Antibody Fv variants against a sigma-70-like protein from Dinghuibacter

Target sequence: MKERNTHLLDVADVPEDTLISLMKAGETKAYRYFFWEYADYVNTLAHSLLSNPEDAQVVMQQIMRDVWTKRKTSWLKAPLKPFLYREVYRQCQPFLEGKRRASLLGRLFRP

Starting Fv: VH: EVQLVESGGGLVQPGGSLRLSCAASGFTSSFKFDHWVRQAPGKGLEWVASIFSFIDSTSYADSVKGRFTISADTSKNTAYLQMNSLRAEDTAVYYCARERPLYIVYWGQGTLVTVSS VL: DIQMTQSPSSLSASVGDRVTITCRASQSIGSWLAWYQQKPGKAPKLLIYSASSLQSGVPSRFSGSRSGTDFTLTISSLQPEDFATYYCQQNYDDTLTFGQGTKVEIK

Backbone model:
Amino acid sequence: MKERNTHLLDVADVPEDTLISLMKAGETKAYRYFFWEYADYVNTLAHSLLSNPEDAQVVMQQIMRDVWTKRKTSWLKAPLKPFLYREVYRQCQPFLEGKRRASLLGRLFRP
Amino acid sequence: EVQLVESGGGLVQPGGSLRLSCAASGFTSSFKFDHWVRQAPGKGLEWVASIFSFIDSTSYADSVKGRFTISADTSKNTAYLQMNSLRAEDTAVYYCARERPLYIVYWGQGTLVTVSS
Amino acid sequence: DIQMTQSPSSLSASVGDRVTITCRASQSIGSWLAWYQQKPGKAPKLLIYSASSLQSGVPSRFSGSRSGTDFTLTISSLQPEDFATYYCQQNYDDTLTFGQGTKVEIK
């Protein structure tokens, strides 16, 4: 038995607005489908910005949790890929600022 | 190659406890929605419990509610079934299974639990 | 809980026969139904998902259909490797209920 990124679902053609509405209604199946479709996309974007797979995973997990916890708000909106791109950019900033702060401390303590 | 491997089955007396493990390997996706399904000797399939640990979503069959607890350690890619207050009717082969997505696609080969005096 | 009533519980058939297995849901579940095949001593194998969609690698002699809350698995021409037990399973809610199974035996 081999794992493949094979889409087995009858819901492959669900419009994004329908998917968002189902998640807002609390349908965990809709969220599982969303996670399947978008988690790797989000992780890849975060990794390209941070060049650290562990930090990228943290950002991806936080964004995916936020989608569920904030699902009933206007923050979650279509189109999903641009929305997620903006969220990746926003949520990567603390990690980039942490790198910058560490570099500043390194300069302050140079021999 | 993807694989699910159950362990922890065995013989236990009524009222006893047992912990089953399901180790996953070869999966590349972060998606992990796991199930336990059991089959008593000569009988049909019975769903037991499910977990999507990312959002703390669990569900249980009425026959095991309050006695069994499903959990997962995502860092070890392992799901668990803690079985307490075991009864003779819990005797079965226990399969772990993983969704992909919305339907179970991957199954382990099962581990036998025998609850007998 | 959603009950899945599967019939018949067993049947005998010859190679080449058309076999029909029925599953009825106790309430509307849309197309949230899967069919599994299980051979003795083996784990189940997914055949059909979403009531009528054929899983990759499954022969085209297998088909599924839905009429309201009635679901049918059909094997158009039974082969020797199809002697097994078949289960329907609803995936509408989080309680994933299986039918009782249908054993297909050699006549």
């Amino acid at each position: 038995m081999k794992e493949r990124n094979t889409h087995l679902l009858d819901v492959a053609d669900v419009p994004e607005d329908t998917l968002i509405s189902l998640m807002k209604a609390g349908e965990t199946k809709a969220y599982r489908y969303f996670f399947w479709e978008y988690a790797d996309y989000v992780n890849t974007l975060a990794h390209s910005l941070l060049s650290n797979p562990e930090d990228a995973q943290v950002v991806m997990q936080q964004i995916m949790r936020d989608v569920w916890t904030k699902r009933k708000t206007s923050w979650l909106k279509a189109p999903l890929k641009p929305f997620l791109y903006r969220e990746v950019y926003r949520q990567c900033q603390p990690f980039l600022e942490g790198k910058r702060r560490a570099s500043l401390l390194g300069r302050l303590f140079r021999p | 190659e993807v694989q699910l491997v159950e362990s922890g089955g065995g013989l236990v007396q009524p009222g006893g406890s047992l912990r089953l493990s399901c180790a996953a390997s070869g999966f590349t996706s972060s998606f992990k929605f796991d199930h336990w399904v059991r089959q008593a000797p000569g009988k049909g399939l019975e769903w037991v419990a499910s977990i999507f640990s990312f959002i703390d979503s669990t569900s249980y069959a009425d026959s095991v509610k309050g006695r069994f607890t499903i959990s997962a350690d995502t860092s070890k890619n392992t799901a668990y079934l803690q079985m307490n207050s075991l009864r003779a009717e819990d005797t079965a082969v226990y399969y772990c299974a993983r969704e992909r997505p919305l339907y179970i696609v991957y199954w382990g080969q099962g581990t036998l639990v025998t609850v007998s005096s | 809980d959603i009950q899945m009533t599967q019939s018949p519980s067993s049947l005998s058939a010859s190679v080449g026969d058309r076999v029909t297995i029925t599953c009825r849901a106790s309430q509307s579940i849309g197309s949230w139904l899967a069919w599994y095949q299980q051979k003795p001593g083996k784990a189940p194998k997914l055949l059909i998902y979403s009531a009528s969609s054929l899983q990759s690698g499954v022969p085209s002699r297998f088909s599924g259909s839905r009429s309201g809350t009635d679901f049918t698995l059909t094997i158009s021409s039974l082969q020797p490797e199809d002697f097994a037990t078949y289960y329907c399973q609803q995936n509408y809610d989080d309680t994933l209920t299986f039918g009782q199974g249908t054993k297909v035996e050699i006549k």

The site is a mostly helical face of the target. In the starting design, the heavy chain covers target Tyr31, Arg32, Phe35 and Trp36 and extends to Gln61, Met64, Arg65 and Trp68. The light chain meets target Lys29 and the loop residues Asp10 and Val11. Residues are numbered sequentially along each chain, not by an antibody scheme. All structures and outcomes here are model predictions, and experiments might show something different. Each variant is made from the best design so far and compared with it.

Heavy T28I with light S31I reduces predicted binding. Heavy position 28 has no stable contact with the target as either residue. In CDR-L1, light Ile31 rests against target Asp10, which the serine only grazes, putting a hydrocarbon beside a charge. The Fv also shifts, losing the contacts of heavy Ser30, Phe31 and Arg100 with target Phe35, Arg32 and Trp36, respectively. These losses may outweigh the new contact, and the starting design stays.

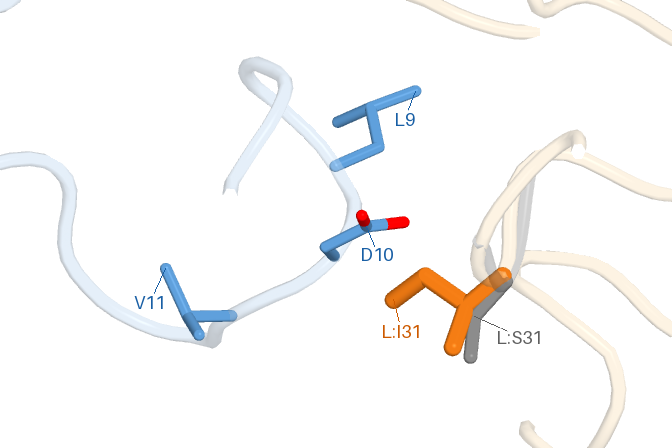
Light S31I near target Leu9, Asp10 and Val11, with the old binder overlaid on the new pose; in close-ups the old side chain is gray, the new one orange and the target's residues blue. Dashes in these pictures mark polar contacts in a single prediction; the text counts only contacts that most of the models share.

Heavy F27Q/F54P is a far poorer predicted binder and is dropped. Heavy Phe27 makes no lasting contact, but heavy Phe54 in CDR-H2 lies against target Tyr31, Phe35, Gln61, Met64 and Arg65. The model cannot place the variant reliably, so there are no new contacts to read. Proline removes a broad ring and restricts the backbone, a plausible cause, although losing Phe27 could also disturb CDR-H1.

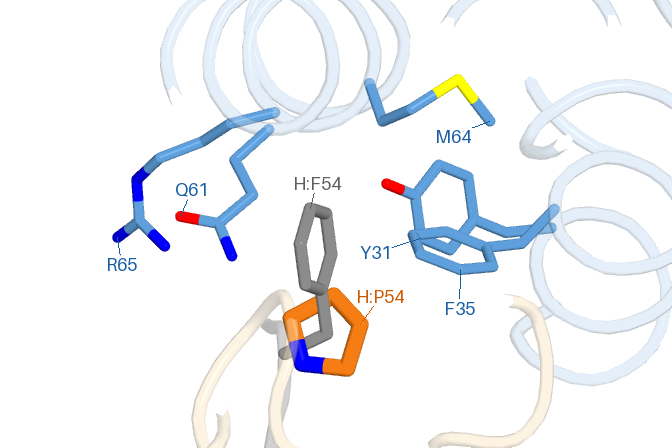
Heavy F54P with target Tyr31, Phe35, Gln61, Met64 and Arg65.

With heavy S30I/F31Y/P101K/Y103W, predicted binding is improved. The pose changes, and in CDR-H1 heavy Ile30 reaches target Met60, a good hydrophobic partner, where the serine touched Phe35. Heavy Tyr31 keeps only target Trp36 of the phenylalanine's partners, which also included Arg32 and Phe35. In CDR-H3, heavy Lys101 lies on target Trp36 as the proline did, while position 103 trades a glancing contact with target Asp10 for one with Val11. Heavy Glu99 gains a hydrogen bond to target Trp36, and heavy Leu102 leaves target Lys29. The gain cannot be assigned to any one mutation, and all four are carried forward.

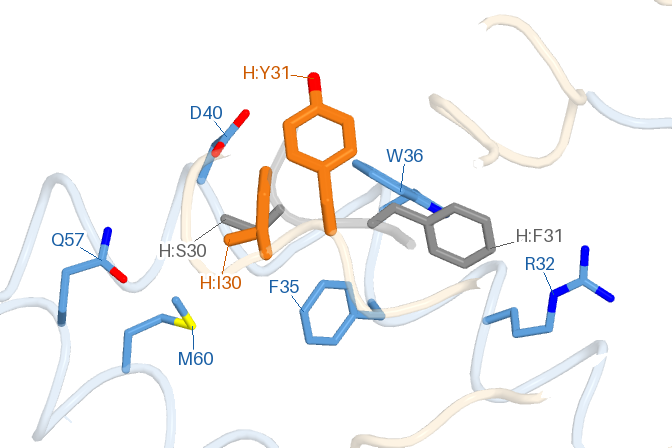
Heavy S30I/F31Y with target Arg32, Phe35, Trp36, Asp40, Gln57 and Met60.

Heavy F33V scores above that design. The CDR-H1 phenylalanine touches target Arg32 and Trp36, whereas valine touches only Arg32. Heavy Tyr31 now lies against target Arg32 and hydrogen-bonds to it, though heavy Glu99 loses its bond to target Trp36. The smaller side chain probably gives the neighboring tyrosine room to settle against the arginine. This variant becomes the best design so far.

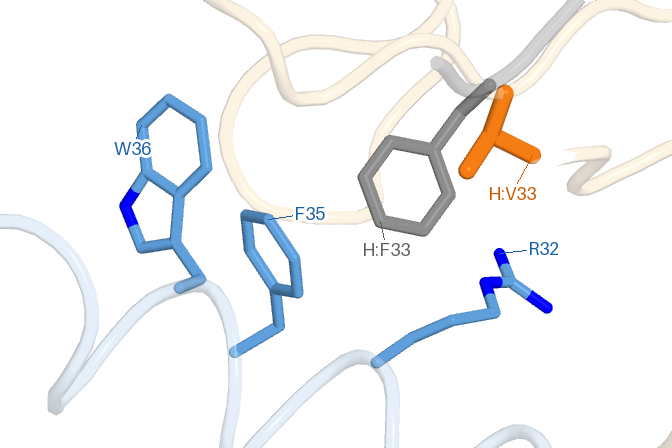
Heavy F33V with target Arg32, Phe35 and Trp36.

Heavy F54D with light Y92S is predicted to bind more weakly. Heavy Asp54 touches target Phe35 and hydrogen-bonds to Arg65 through its own backbone, but gives up the ring's packing on Tyr31, Gln61, Met64 and Arg65. A small charged group seems a poor cover for this largely nonpolar patch. Light position 92 in CDR-L3 only brushes the target as either residue. Light Trp32 moves from target Val11 to Thr6, and heavy Ile30 loses a contact with target Phe35. Neither mutation is kept.

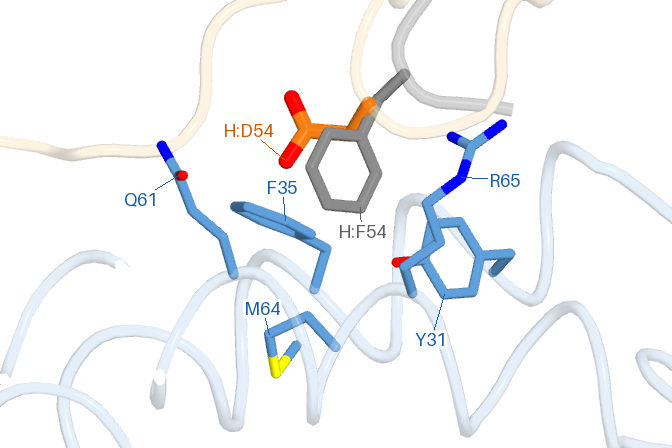
Heavy F54D with target Tyr31, Phe35, Gln61, Met64 and Arg65.

Heavy F54Y alone also reduces predicted binding. The tyrosine keeps target Phe35 and Gln61 but loses Tyr31, Met64 and Arg65, and the hydrogen bond from heavy Tyr31 to target Arg32 disappears. Since the only addition is a hydroxyl, the patch appears to prefer a wholly nonpolar ring. Heavy Phe54 stays.

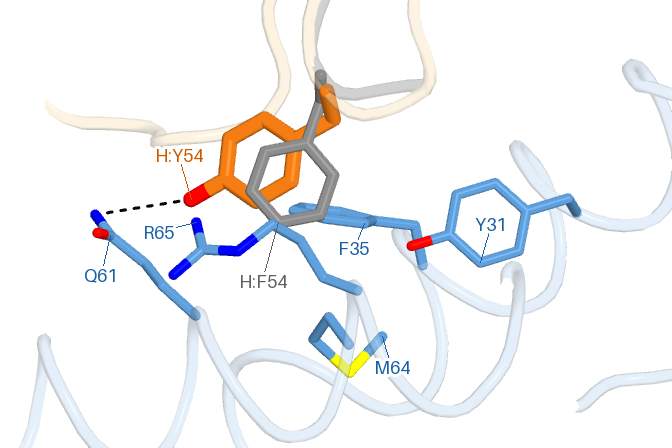
Heavy F54Y with target Tyr31, Phe35, Gln61, Met64 and Arg65.

Heavy F52Y/E99R/L102K with light G30A scores far below the best design so far and is discarded. Heavy Glu99 forms a salt bridge with target Arg32, and its arginine replacement lies on Trp36 instead. Heavy Lys102 gives up the leucine's contacts with target Lys29, Arg32 and Tyr33 for Trp36 and a salt bridge with Glu37. Heavy Tyr52 keeps target Arg32 but loses Tyr31 and Phe35, and light Ala30 just grazes target Asp10. In the shifted pose, heavy Tyr31 also leaves target Arg32. Removing an acid and adding two positive charges near that arginine is a likely cause, though no mutation is isolated.

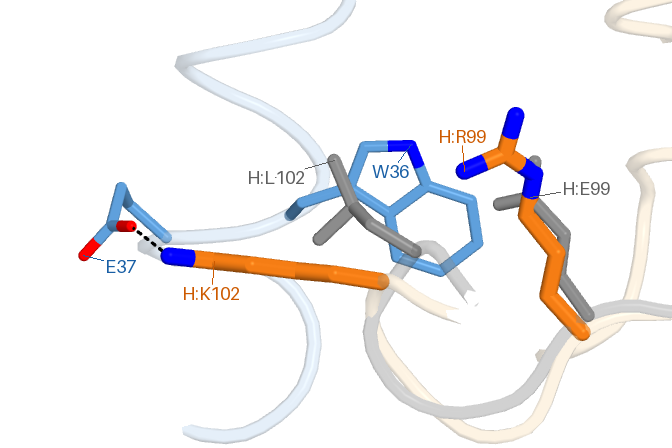
Heavy L102K/E99R near target Trp36 and Glu37, with the old binder overlaid on the new pose.

Heavy F52D with light T95V is a better predicted binder. In CDR-H2, heavy Phe52 rests on target Tyr31, Arg32 and Phe35. Aspartate exchanges that packing for a salt bridge, so target Arg32 now pairs with both heavy Asp52 and Glu99. Heavy Tyr31 loses its hydrogen bond to the arginine but gains contact with target Tyr31. Heavy Phe54 leaves target Gln61, and heavy Arg100 leaves target Trp36. Light position 95 has no stable contact before or after, which makes the salt bridge the likelier explanation, although the mutations are not tested apart. Both are carried forward.

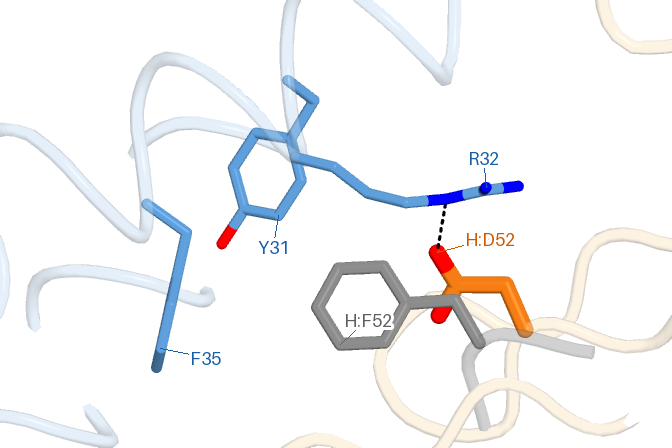
Heavy F52D with target Tyr31, Arg32 and Phe35.

Heavy K101R leaves predicted binding essentially unchanged. Like lysine, arginine lies on target Trp36, and it adds hydrogen bonds involving both its own backbone and the tryptophan's. Heavy Phe54 regains target Gln61, and light Asp94 bonds to target Thr28. The extra contacts bring no clear benefit, suggesting that either long, basic side chain serves here. Heavy Lys101 is retained.

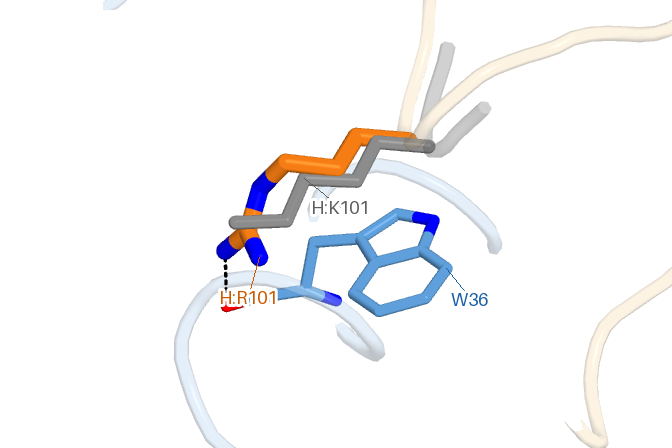
Heavy K101R with target Trp36.

Heavy Y31F/R100H is less likely to bind, by the model, and is not kept. Heavy Phe31 touches the same target residues as the tyrosine, namely Tyr31, Arg32, Phe35 and Trp36. Heavy position 100 has no persistent contact as arginine or histidine. The contacts do not explain this result.

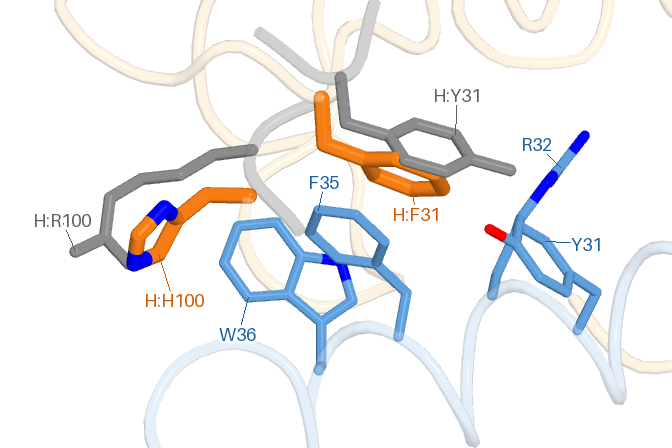
Heavy Y31F/R100H with target Tyr31, Arg32, Phe35 and Trp36.

For heavy F54Y/K101S, predicted binding is greatly reduced. Heavy Tyr54 keeps target Tyr31 and Phe35 and its backbone hydrogen bond to Arg65, but no longer packs against Met64 or Arg65. Heavy Ser101 still touches target Trp36, with much less side chain to lay across the ring. F54Y is unfavorable by itself in an earlier design, so the larger drop suggests an added cost from serine, though the backgrounds differ. Both mutations are dropped.

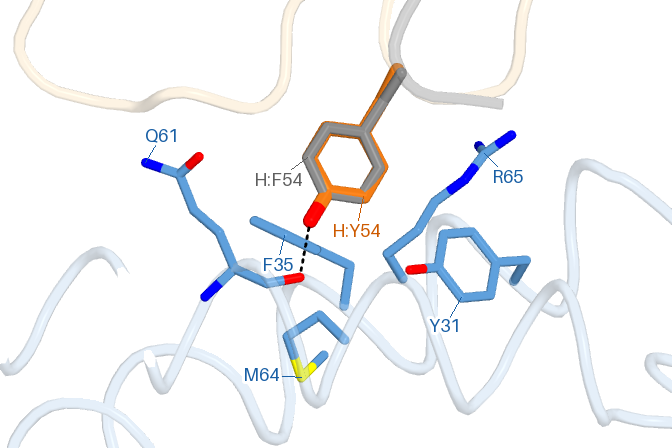
Heavy F54Y with target Tyr31, Phe35, Gln61, Met64 and Arg65.

Heavy F54I with light L96D scores below the best design so far and is set aside. Heavy Ile54 keeps target Tyr31 and the backbone bond to Arg65, but loses the packing on Phe35, Met64 and Arg65. Being hydrophobic may not be enough without the reach of a flat ring. Light Asp96, like the leucine, only skims target Lys29 and forms no salt bridge with it. Light Asn91 loses a hydrogen bond to that lysine, while heavy Asp56 gains a salt bridge with target Arg65.

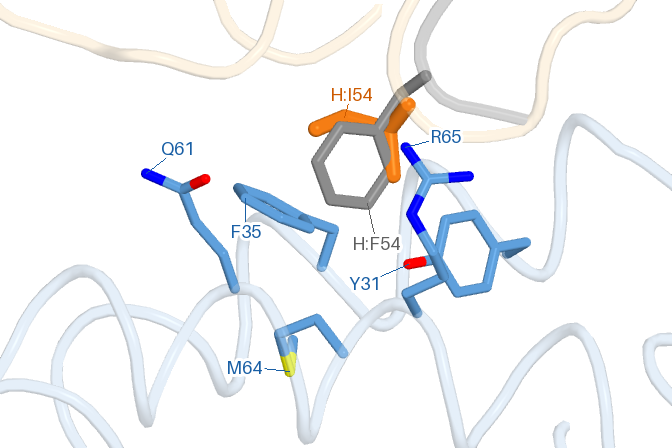
Heavy F54I with target Tyr31, Phe35, Gln61, Met64 and Arg65.

Heavy I55M with light S31N is predicted to bind much more weakly. In CDR-H2, heavy Ile55 sits against target Thr28, Tyr31 and Trp68, and the more flexible methionine keeps the two aromatics but loses Thr28. Light Asn31 makes only faint contact with target Leu9 and Asp10, and heavy Tyr31 comes off target Trp36. These modest changes do not fully account for so large a drop. Neither mutation is adopted.

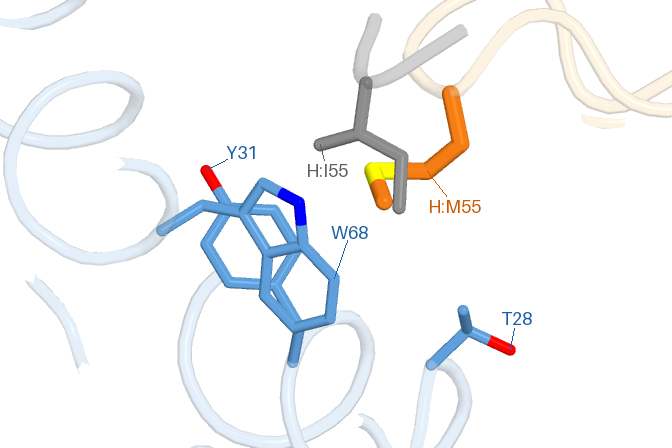
Heavy I55M with target Thr28, Tyr31 and Trp68.

Heavy Y31V on its own is a far poorer predicted binder. The tyrosine spans target Tyr31, Arg32, Phe35 and Trp36, whereas valine reaches only the last two. Heavy Phe54 picks up target Gln61, evidently without compensating. This central position seems to need a large ring to cover both turns of the helix, and the tyrosine stays.

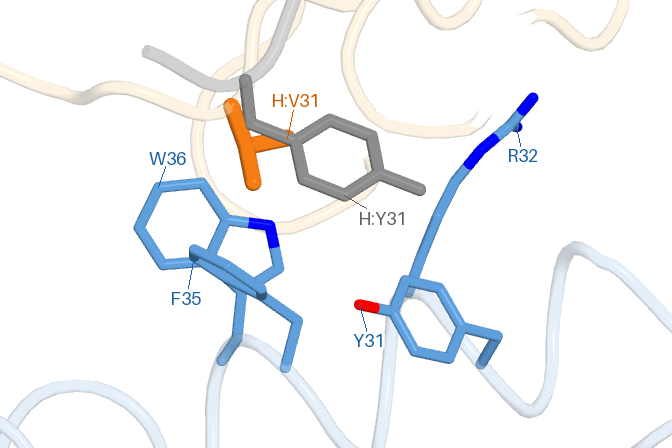
Heavy Y31V with target Tyr31, Arg32, Phe35 and Trp36.

Heavy V33P/L102W with light S28R/Y92F is much less likely to bind, by the model. Heavy Pro33 hardly reaches target Arg32, on which the valine rests. Heavy Trp102 adds target Lys29 to the leucine's contacts with Arg32, Tyr33 and Trp36, and light Arg28 forms a salt bridge with target Glu3 where serine had no stable contact. Light Phe92, lacking the hydroxyl, loses the tyrosine's packing and hydrogen bond at target Thr6. The salt bridge from heavy Asp52 to target Arg32 also breaks, as do the heavy Phe54 backbone bond to target Arg65 and the heavy Ile30 contact with target Phe35. Losses at the center probably outweigh the added contacts, and the variant is dropped.

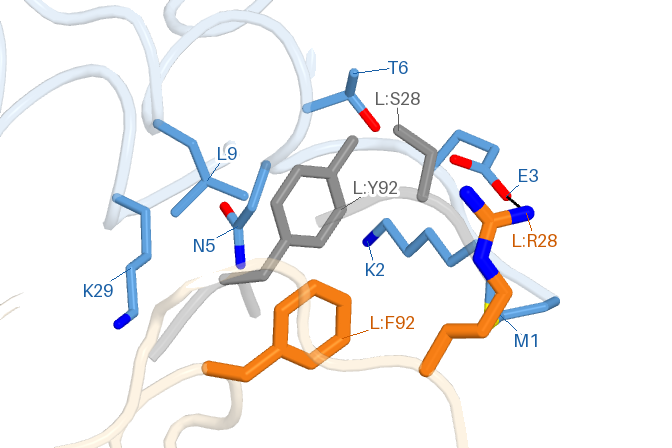
Light Y92F/S28R with target Met1, Lys2, Glu3, Asn5, Thr6, Leu9 and Lys29.

The best design overall carries heavy S30I/F31Y/F33V/F52D/P101K/Y103W and light T95V. It is a far better predicted binder than the starting Fv, and its interface is modelled with confidence.

Final Fv: VH: EVQLVESGGGLVQPGGSLRLSCAASGFTSIYKVDHWVRQAPGKGLEWVASIDSFIDSTSYADSVKGRFTISADTSKNTAYLQMNSLRAEDTAVYYCARERKLWIVYWGQGTLVTVSS VL: DIQMTQSPSSLSASVGDRVTITCRASQSIGSWLAWYQQKPGKAPKLLIYSASSLQSGVPSRFSGSRSGTDFTLTISSLQPEDFATYYCQQNYDDVLTFGQGTKVEIK

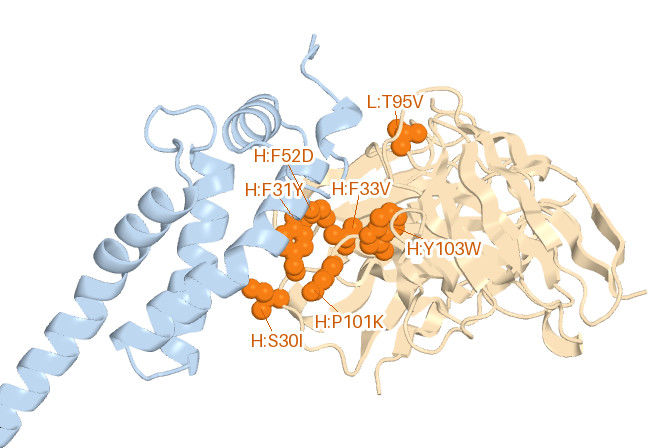
The whole final complex, with the target pale blue, the binder pale orange and the side chains that differ from the start shown as orange spheres.

The predictions favor a binder that surrounds target Arg32 with acids and covers the aromatic residues beside it. Heavy Asp52 and Glu99 supply the acids, with a small valine at heavy 33 and a large ring, tyrosine in the best design, at heavy 31. Phenylalanine at heavy 54 covers target Tyr31, Phe35, Met64 and Arg65, and every variant replacing it scores lower. Aliphatic side chains complete the cover, with heavy Ile30 reaching target Met60, heavy Ile55 on target Trp68 and heavy Leu102 on target Arg32, Tyr33 and Trp36. Lysine or arginine at heavy 101 suits target Trp36. On the light chain, the best design holds target Lys29 with Trp32 and Asn91, target Thr6 with Tyr92, and target Asp10 with framework Arg66.

The predictions argue against shrinking heavy 31 or adding a hydroxyl at heavy 54. Less directly, since these come from combined mutations, they disfavor positive charges at heavy 99 and 102, proline at heavy 33 or 54, and new contacts at the rim that come at the expense of those around target Arg32.